Mutating a minibinder against a MarR family protein

The binder covered a mostly helical surface of a MarR family protein from Isoptericola dokdonensis, combining a hydrophobic stretch with several arginines. Every structure and binding verdict here came from computation, not from experiment.

Target sequence: MTDTQDGSAQGAGAGAGAGEPRWLDDEQMRSWLRLQAVVTLLPGLLDQQLRRDADLTHFEYLVLAMLSEAPDRELRMSALARLTSSTLPRLSHVAKRLEARGLVARCAAPDDGRATVARLTDDGWDKLVDSAPGHARTVLEHVYDDLDADDVRALSDVLAKILVHVDPGDSFRREHERPGAD

Starting binder, 68 residues: SNYKMTEEEEELLQAIVDRNVEVIDEYKDDEPEGYEMVSKAISNAADNLIMFLGKEEGLKILKEVLAR

Predicted complex (target, then binder):
């Protein structure tokens, strides 16, 4: 080592030099805190808005939204759990509540009695259509109104890099990728 | 890490913890969704407290928050 000012500078953490763990630097820590604040607080703000204006939790709204975009407005519960980033037990509990309200219907798959399919009812569709404008407005007010076009583009570019590692099935990217994107 | 938070950043960490406490309080008696929601909220609060304050201080504060 030709670095002579202190050849053991990283070894100042005595005994930990060999096999030393990688830690976040100061800019990464600052960025991480902001990321954690957004992913923790933003769902709470959206949840508060939907409870107040639509009598839905944010998770319930997401379930209705995912079903509305699916073929025939229905999905297997396992697929819906993946799309909502939820465990199957949580989704099943929420789907039962939505079914009791007439917004979702569940049934056994015809070909596999152990598989359950969730479907958006006509009342569920109407509920989503009535709720979506206010929800979109809340997203705009809390996320996008203070961002210019360059900010939005940079945010999209950075999130795409992160999603490579967070979305190992590449399901989000494939669902939103346009034809001929390459 | 020896990261030094600004006052604004300390307020953000506190807001993260407060939100997780709200989730815990809302769902602690609400089986079976409550088990998942409470476990995630405890884990998220713990991870952030330990990340920014270190294991000893982070766990001390977590215990105080959960004991209320």
């Amino acid at each position: 080592m030709t670095d002579t000012q202190d050849g053991s500078a990283q070894g100042a953490g005595a005994g930990a030099g060999a096999g030393e763990p990688r830690w976040l630097d100061d800019e990464q820590m600052r960025s991480w805190l902001r990321l954690q604040a957004v992913v923790t607080l933003l769902p709470g703000l959206l949840d508060q808005q939907l409870r107040r204006d639509a009598d839905l939790t944010h998770f319930e709204y997401l379930v209705l939204a995912m079903l509305s975009e699916a073929p025939d407005r229905e999905l297997r519960m396992s697929a819906l759990a993946r799309l909502t980033s939820s465990t199957l037990p949580r989704l099943s509990h929420v789907a039962k509540r939505l079914e009791a309200r007439g917004l979702v219907a569940r049934c056994a798959a015809p070909d596999d009695g152990r598989a359950t399919v969730a479907r958006l009812t006509d009342d569920g569709w109407d509920k989503l259509v009535d709720s979506a404008p206010g929800h979109a407005r809340t997203v705009l007010e809390h996320v996008y109104d203070d961002l210019d076009a360059d900010d939005v583009r940079a945010l999209s570019d950075v999130l795409a890099k992160i999603l490579v590692h967070v979305d190992p099935g590449d399901s989000f990217r494939r669902e939103h990728e346009r034809p001929g994107a390459d | 890490s020896n990261y030094k938070m600004t006052e604004e950043e300390e307020e953000l960490l506190q807001a993260i913890v407060d939100r997780n406490v709200e989730v815990i309080d809302e769902y602690k008696d609400d089986e079976p969704e409550g088990y998942e929601m409470v476990s995630k909220a405890i884990s998220n609060a713990a991870d952030n407290l330990i990340m920014f304050l270190g294991k000893e201080e982070g766990l001390k504060i977590l215990k105080e928050v959960l004991a209320r």

In the starting model, the binder's N-terminal loop and first two helices lay over the target's Met29, Trp32, Leu33 and Leu41, while polar side chains reached the target's Arg51, Arg90 and Arg97. All mutations are in the binder, and each trial was built on and compared with the best design so far.

Trial 1. With p.Leu13Ile+p.Ala15Val+p.Tyr27Glu, all in the first helix, the complex was predicted to be far looser. Leu13 had grazed the target's Leu33, Ala15 had rested on its Leu41, and Tyr27 had hydrogen-bonded to its Arg51. The variant could not be placed reliably, and this trial alone could not separate the three effects.

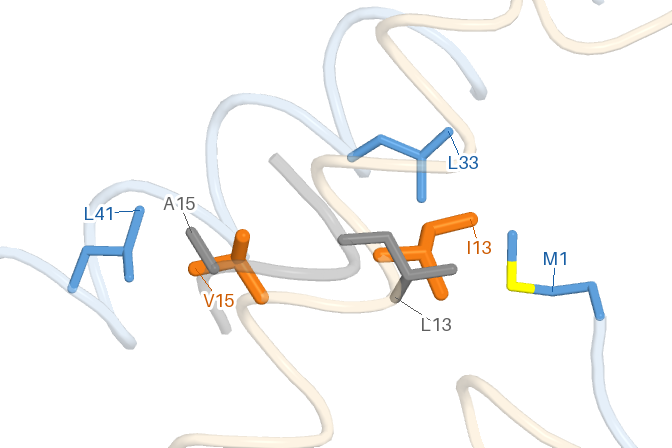
The p.Leu13Ile and p.Ala15Val sites with target Met1, Leu33 and Leu41, showing old side chains in gray, new ones in orange and target residues in blue. Only one of the repeated predictions is pictured each time, with dashes for its possible hydrogen bonds; the text counts only contacts that most of the models share.

Trial 2. In the p.Ile16Phe variant, the binder's modelled hold was much weaker. Ile16, in the first helix, had nestled against the target's Gln36, Ala37 and Thr40. No trustworthy binding position emerged with phenylalanine, perhaps because the ring was too bulky for that space.

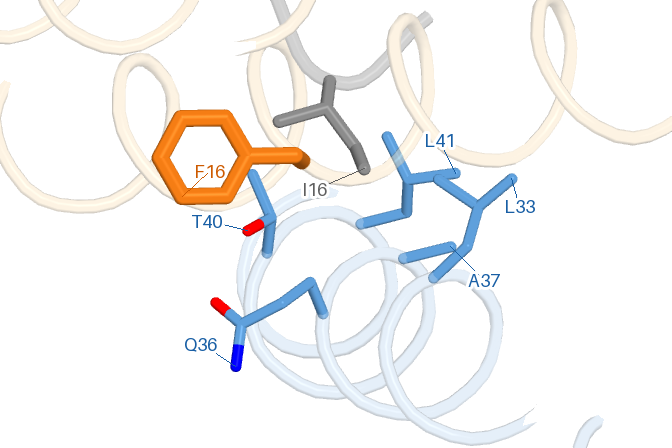
The p.Ile16Phe variant laid onto the earlier pose, with target Gln36, Ala37 and Thr40.

Trial 3. After p.Met5Leu, predicted binding improved. Both side chains, in the N-terminal loop, only brushed the target's Leu33, so the contacts did not explain the gain. Leu5 was carried forward.

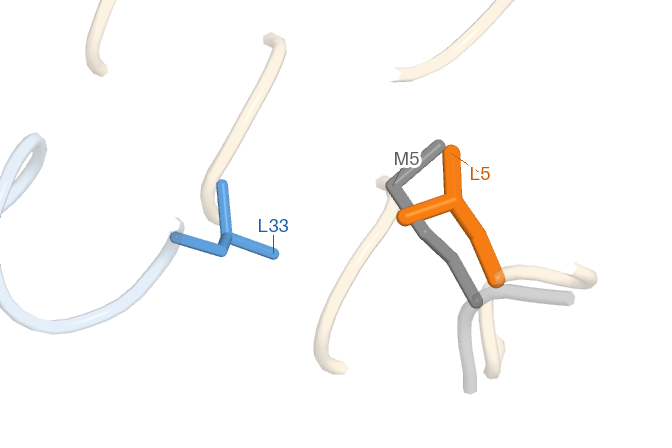
The p.Met5Leu site beside target Leu33.

Trial 4. As far as binding goes, p.Arg19Gln+p.Pro32Asp was computed to be beneficial. In the first helix, Gln19 kept the arginine's contacts with the target's Thr40 and Leu41 but not Gly44. In the loop between the helices, Asp32 gave up the target's Pro89, stayed against His93 and added a hydrogen bond to it. The binder's Glu22 also gained a hydrogen bond to the target's Gln48. Less positive charge may have suited this arginine-rich surface, though neither mutation was isolated. Both were kept.

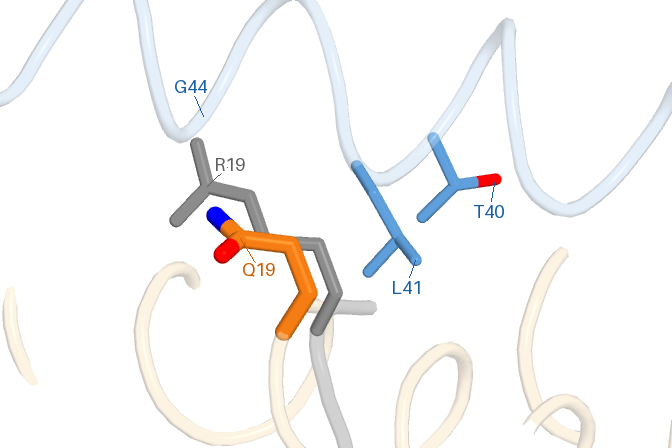
The p.Arg19Gln site with target Thr40, Leu41 and Gly44.

Trial 5. The complex bearing p.Glu26Lys was predicted to be about as tight as with the best design so far. This first-helix position traded a salt bridge with the target's Arg51 for one with its Asp47, leaving the lysine near Arg51's like charge. The effects may have roughly cancelled, and the mutation was not kept.

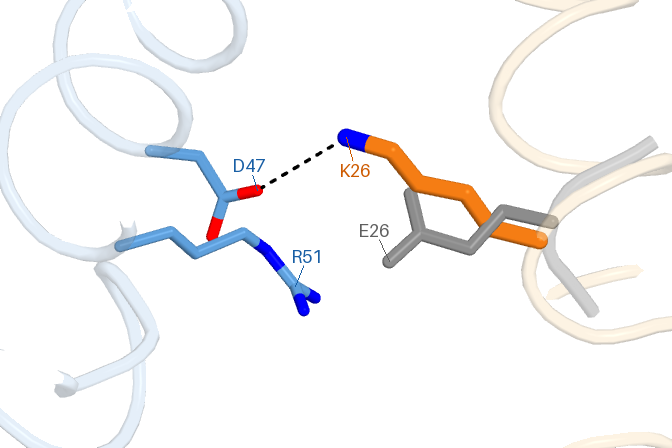
The p.Glu26Lys site with target Asp47 and Arg51.

Trial 6. In the p.Glu9Leu+p.Glu22His+p.Glu26Gly variant, the expected hold was much weaker. Three first-helix glutamates lost their side-chain interactions with the target: the salt bridge to Arg34, the hydrogen bond to Gln48 and the salt bridge to Arg51, respectively. Leu9 still touched Leu33 and the Gly26 backbone bonded to Arg51, but the binder shifted, pulling its Ile16 off the target's Gln36 and Ala37. The combined polar losses, or glycine's tendency to loosen a helix, could have been responsible.

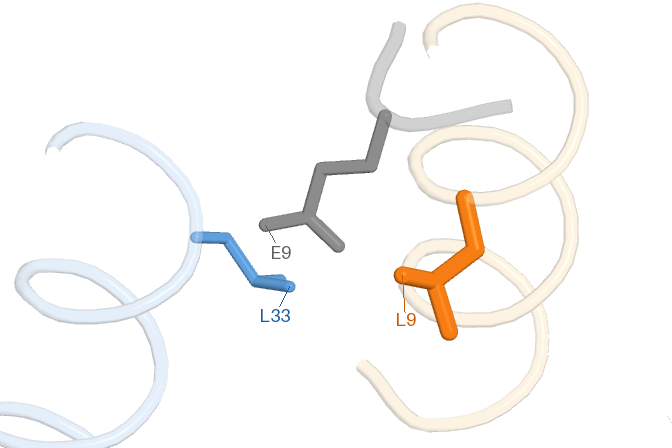
The p.Glu9Leu site by target Leu33, with the old binder laid onto the new pose.

Trial 7. After p.Tyr27Glu, predicted binding deteriorated sharply. The tyrosine's hydrogen bond to the target's Arg51 gave way to a model with no dependable placement. Glutamate might seem a natural partner for arginine, but the ring's reach or bulk apparently mattered more. This mutation could by itself have accounted for trial 1.

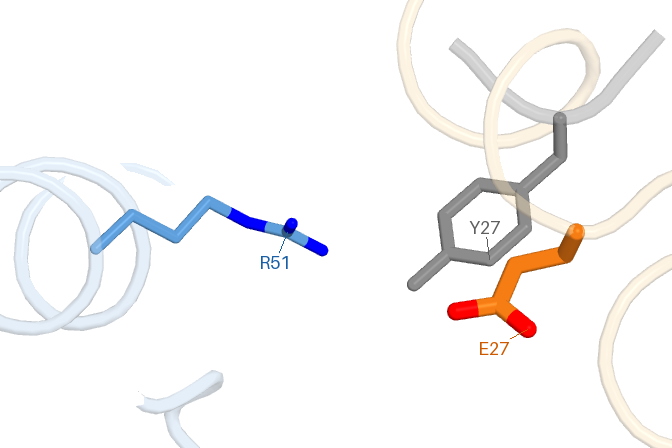
The p.Tyr27Glu site with target Arg51.

Trial 8. For binding, p.Glu11Lys+p.Tyr35Glu+p.Ala45Ile was computed to be neutral. Position 11 in the first helix and positions 35 and 45 in the second made no lasting contact with the target before or after, which probably explained the tolerance. None was kept.

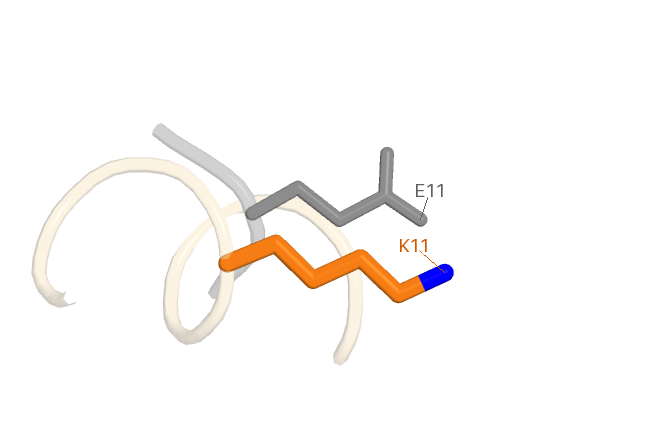
The p.Glu11Lys site, with no target residue near enough to draw.

Trial 9. With p.Tyr35Glu+p.Ala45Ile, the complex was predicted to be essentially no different, and the pair was set aside. Both positions again stayed clear of the target. As in trial 8, the binder's Glu22 lost its hydrogen bond to the target's Gln48, suggesting that this bond was dispensable.

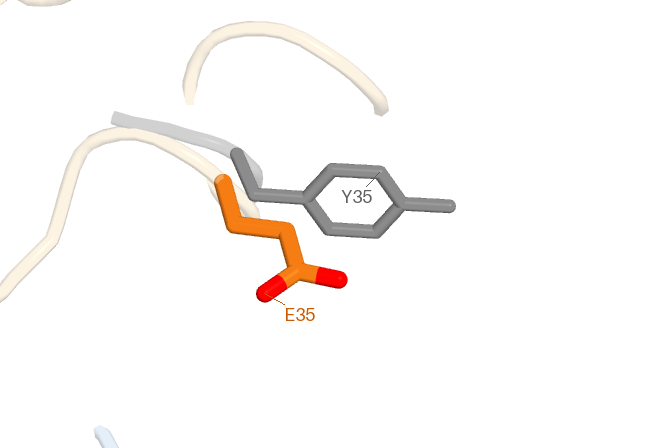
The p.Tyr35Glu site, with no target residue in drawing range.

Trial 10. In the p.Glu26Lys+p.Ala45Ile variant, the modelled hold was about unchanged. Lys26 again switched the salt bridge from the target's Arg51 to Asp47, and Ile45 found no steady partner. The binder's Met51 picked up the target's Leu24 without evident benefit. Neither mutation was kept.

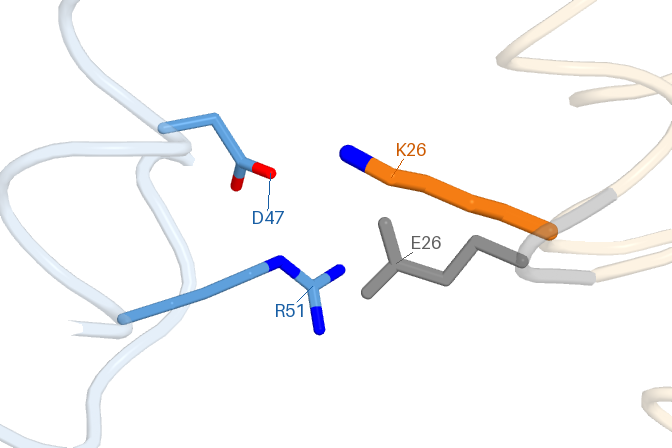
The p.Glu26Lys site alongside target Asp47 and Arg51.

Trial 11. After p.Tyr3Glu, predicted binding deteriorated greatly. Tyr3, in the N-terminal loop, had lain against the target's Asp26, Met29 and Arg30, whereas glutamate made no stable contact. The salt bridge to the target's Arg34 also passed from the binder's Glu9 to Glu8. Losing the ring's broad packing surface was the likeliest cause.

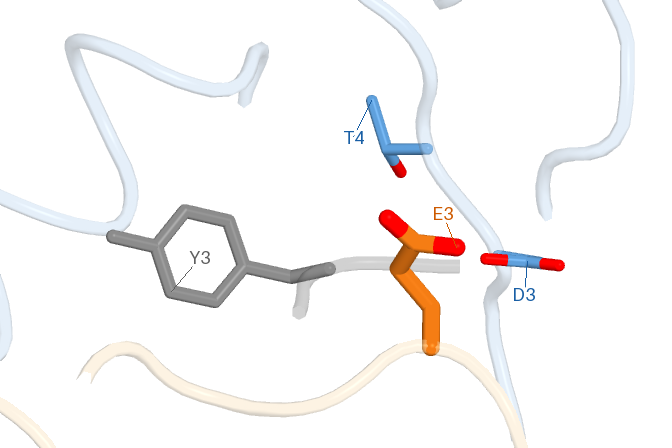
The p.Tyr3Glu site with target Asp3 and Thr4, the old binder laid onto the new pose.

Trial 12. As far as binding goes, p.Glu9Asp+p.Glu26Lys+p.Phe52Tyr was predicted to be beneficial. Tyr52, in the second helix, preserved the ring's packing on the target's Met29, Trp32 and Leu33 and added hydrogen bonds to the Met29 and Leu33 backbone. Asp9 kept the Arg34 salt bridge, now joined by the binder's Glu8, and Lys26 paired with Asp47. The binder's Asn44 also bonded to the target's Thr40. Since Lys26 had been neutral alone, the new hydroxyl was an appealing explanation, but it was not isolated from Asp9. All three were carried forward.

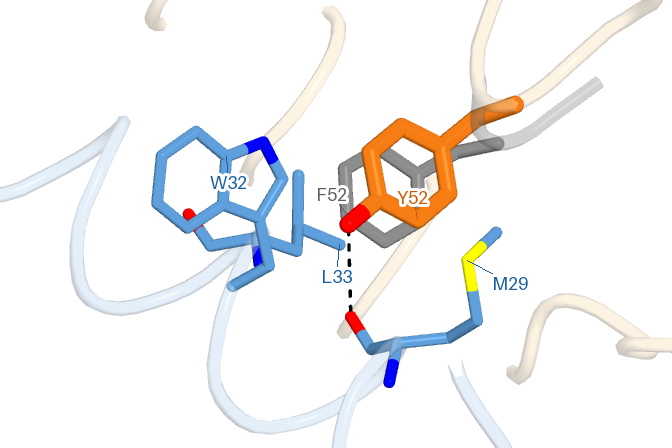
The p.Phe52Tyr site with target Met29, Trp32 and Leu33.

Trial 13. The complex bearing p.Asp9Glu+p.Glu36Lys was predicted to be far looser. Glu9 retained the contacts with the target's Leu33 and Arg34. In the second helix, Glu36 had hydrogen-bonded to the target's Thr87 and leaned on Arg90, and lysine did neither. The binder's Tyr27 also lost its bond to Arg51. A positive charge near Arg90 was the stronger suspect, although the mutations came together.

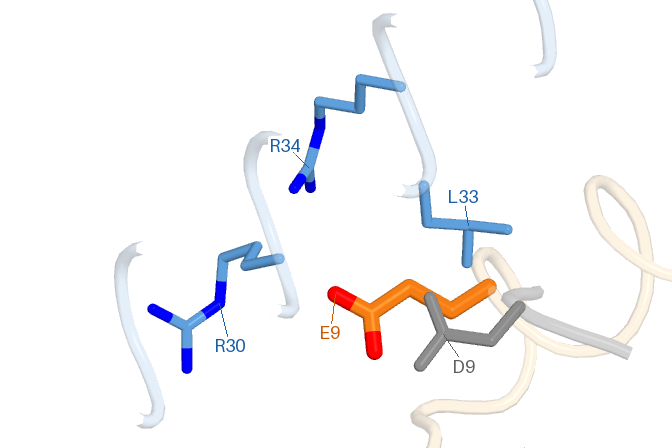
The p.Asp9Glu site with target Arg30, Leu33 and Arg34.

Trial 14. In the p.Tyr3Gln variant, the computed hold was weaker. Glutamine replaced none of the tyrosine's contacts with the target's Asp26, Met29 and Arg30. An uncharged substitute thus also fell short, pointing again to the missing ring.

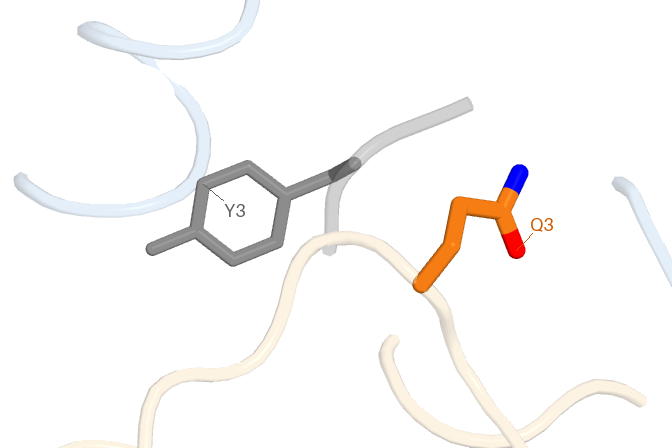
The p.Tyr3Gln site, with the old binder laid onto the new pose and no target residue near enough to draw.

Trial 15. After p.Asp32Leu+p.Glu33Gln, predicted binding deteriorated. Leu32 still touched the target's His93. At the start of the second helix, Gln33 exchanged salt bridges with the target's Arg90 and Arg97 for hydrogen bonds to Arg90 and His93. Removing two negative charges beside this basic patch plausibly cost more than those bonds returned.

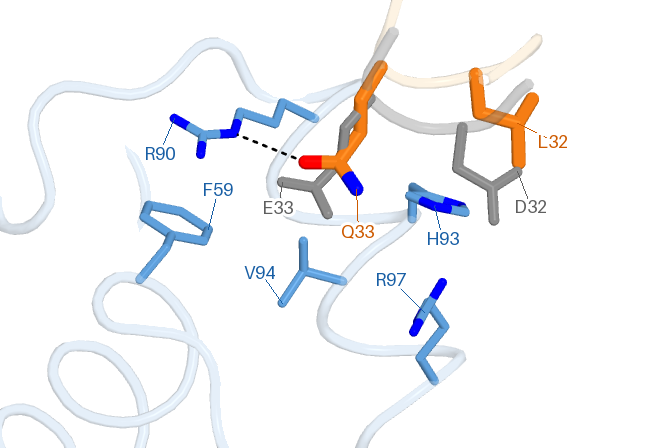
The p.Asp32Leu and p.Glu33Gln sites with target Arg90, His93, Val94 and Arg97.

Trial 16. For binding, p.Asn2Ser+p.Tyr3Lys was computed to be severely detrimental. Asn2 had only skimmed the target's Ser8 and Ala9, and neither new residue kept a steady contact. Given the other substitutions at position 3, the lost tyrosine packing was probably the main cause.

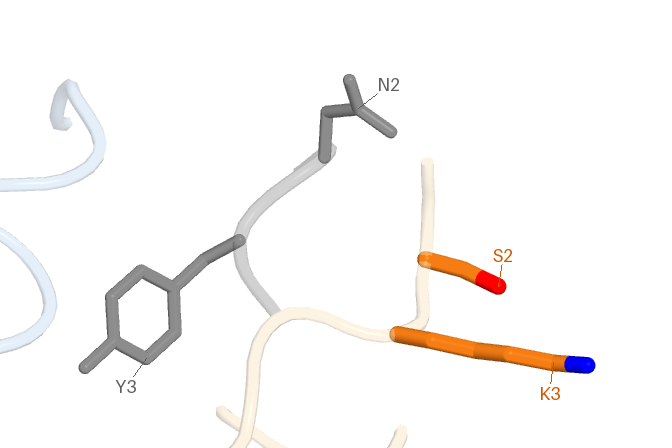
The p.Asn2Ser and p.Tyr3Lys sites, with the old binder laid onto the new pose and no target residue in range.

Trial 17. With p.Ala15Thr+p.Tyr52Phe, the complex was predicted to be much looser. Thr15 touched the target's Leu41 as alanine had. Phe52 kept the ring contacts but lost both hydrogen bonds to the target's backbone. That fitted a role for the hydroxyl, though a branched residue at position 15 may also have hurt.

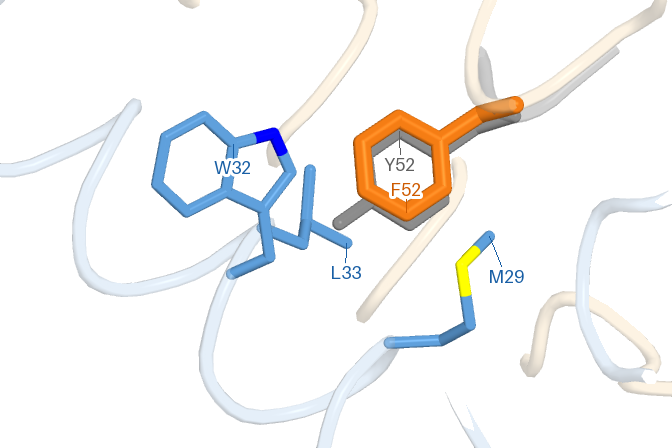
The p.Tyr52Phe site with target Met29, Trp32 and Leu33.

Trial 18. In the p.Ser1Pro+p.Lys26Asp+p.Asn48Leu variant, the expected hold was weaker. Pro1 lost serine's light touch on the target's Trp23 and Met29, and Asp26 gave up the Asp47 salt bridge without engaging Arg51. In the second helix, Leu48 stayed against the target's Gln36, while nearby Asn44 lost its bond to Thr40. Aspartate may have been too short, but the cost could not be assigned to one mutation.

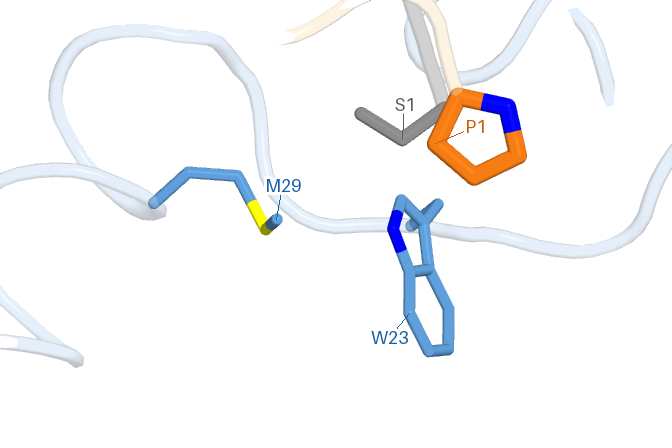
The p.Ser1Pro site with target Trp23 and Met29.

The best design overall came from trial 12 and carried p.Met5Leu+p.Glu9Asp+p.Arg19Gln+p.Glu26Lys+p.Pro32Asp+p.Phe52Tyr. It had a confidently modelled interface and was predicted to bind far better than the start.

Final binder: SNYKLTEEDEELLQAIVDQNVEVIDKYKDDEDEGYEMVSKAISNAADNLIMYLGKEEGLKILKEVLAR

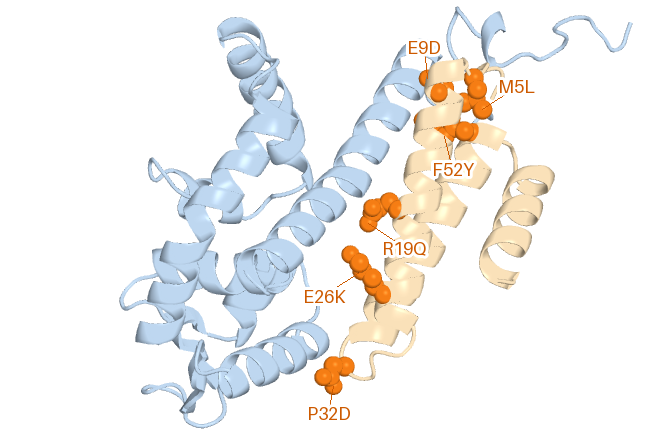
The final complex, with the target pale blue, the binder pale orange and side chains that differ from the start as orange spheres.

Against this target, the predictions most clearly favored the binder's Tyr3 on the target's Asp26, Met29 and Arg30, Ile16 against Gln36 and Ala37, and Tyr27 reaching Arg51. With evidence only from combined mutations, they also favored Tyr52 for packing and backbone hydrogen bonds, a small Ala15, a neutral Gln19, and acids at position 9 facing the target's Arg34 and at 32, 33 and 36 facing its surface from Thr87 to Arg97. Leucine was preferred to methionine at 5, while 26 accepted either glutamate or lysine, and 11, 35 and 45 tolerated change. The models argued against glutamate, glutamine or lysine at 3, a bulky ring at 16, glutamate at 27, and removing or reversing negative charges beside the target's Arg90.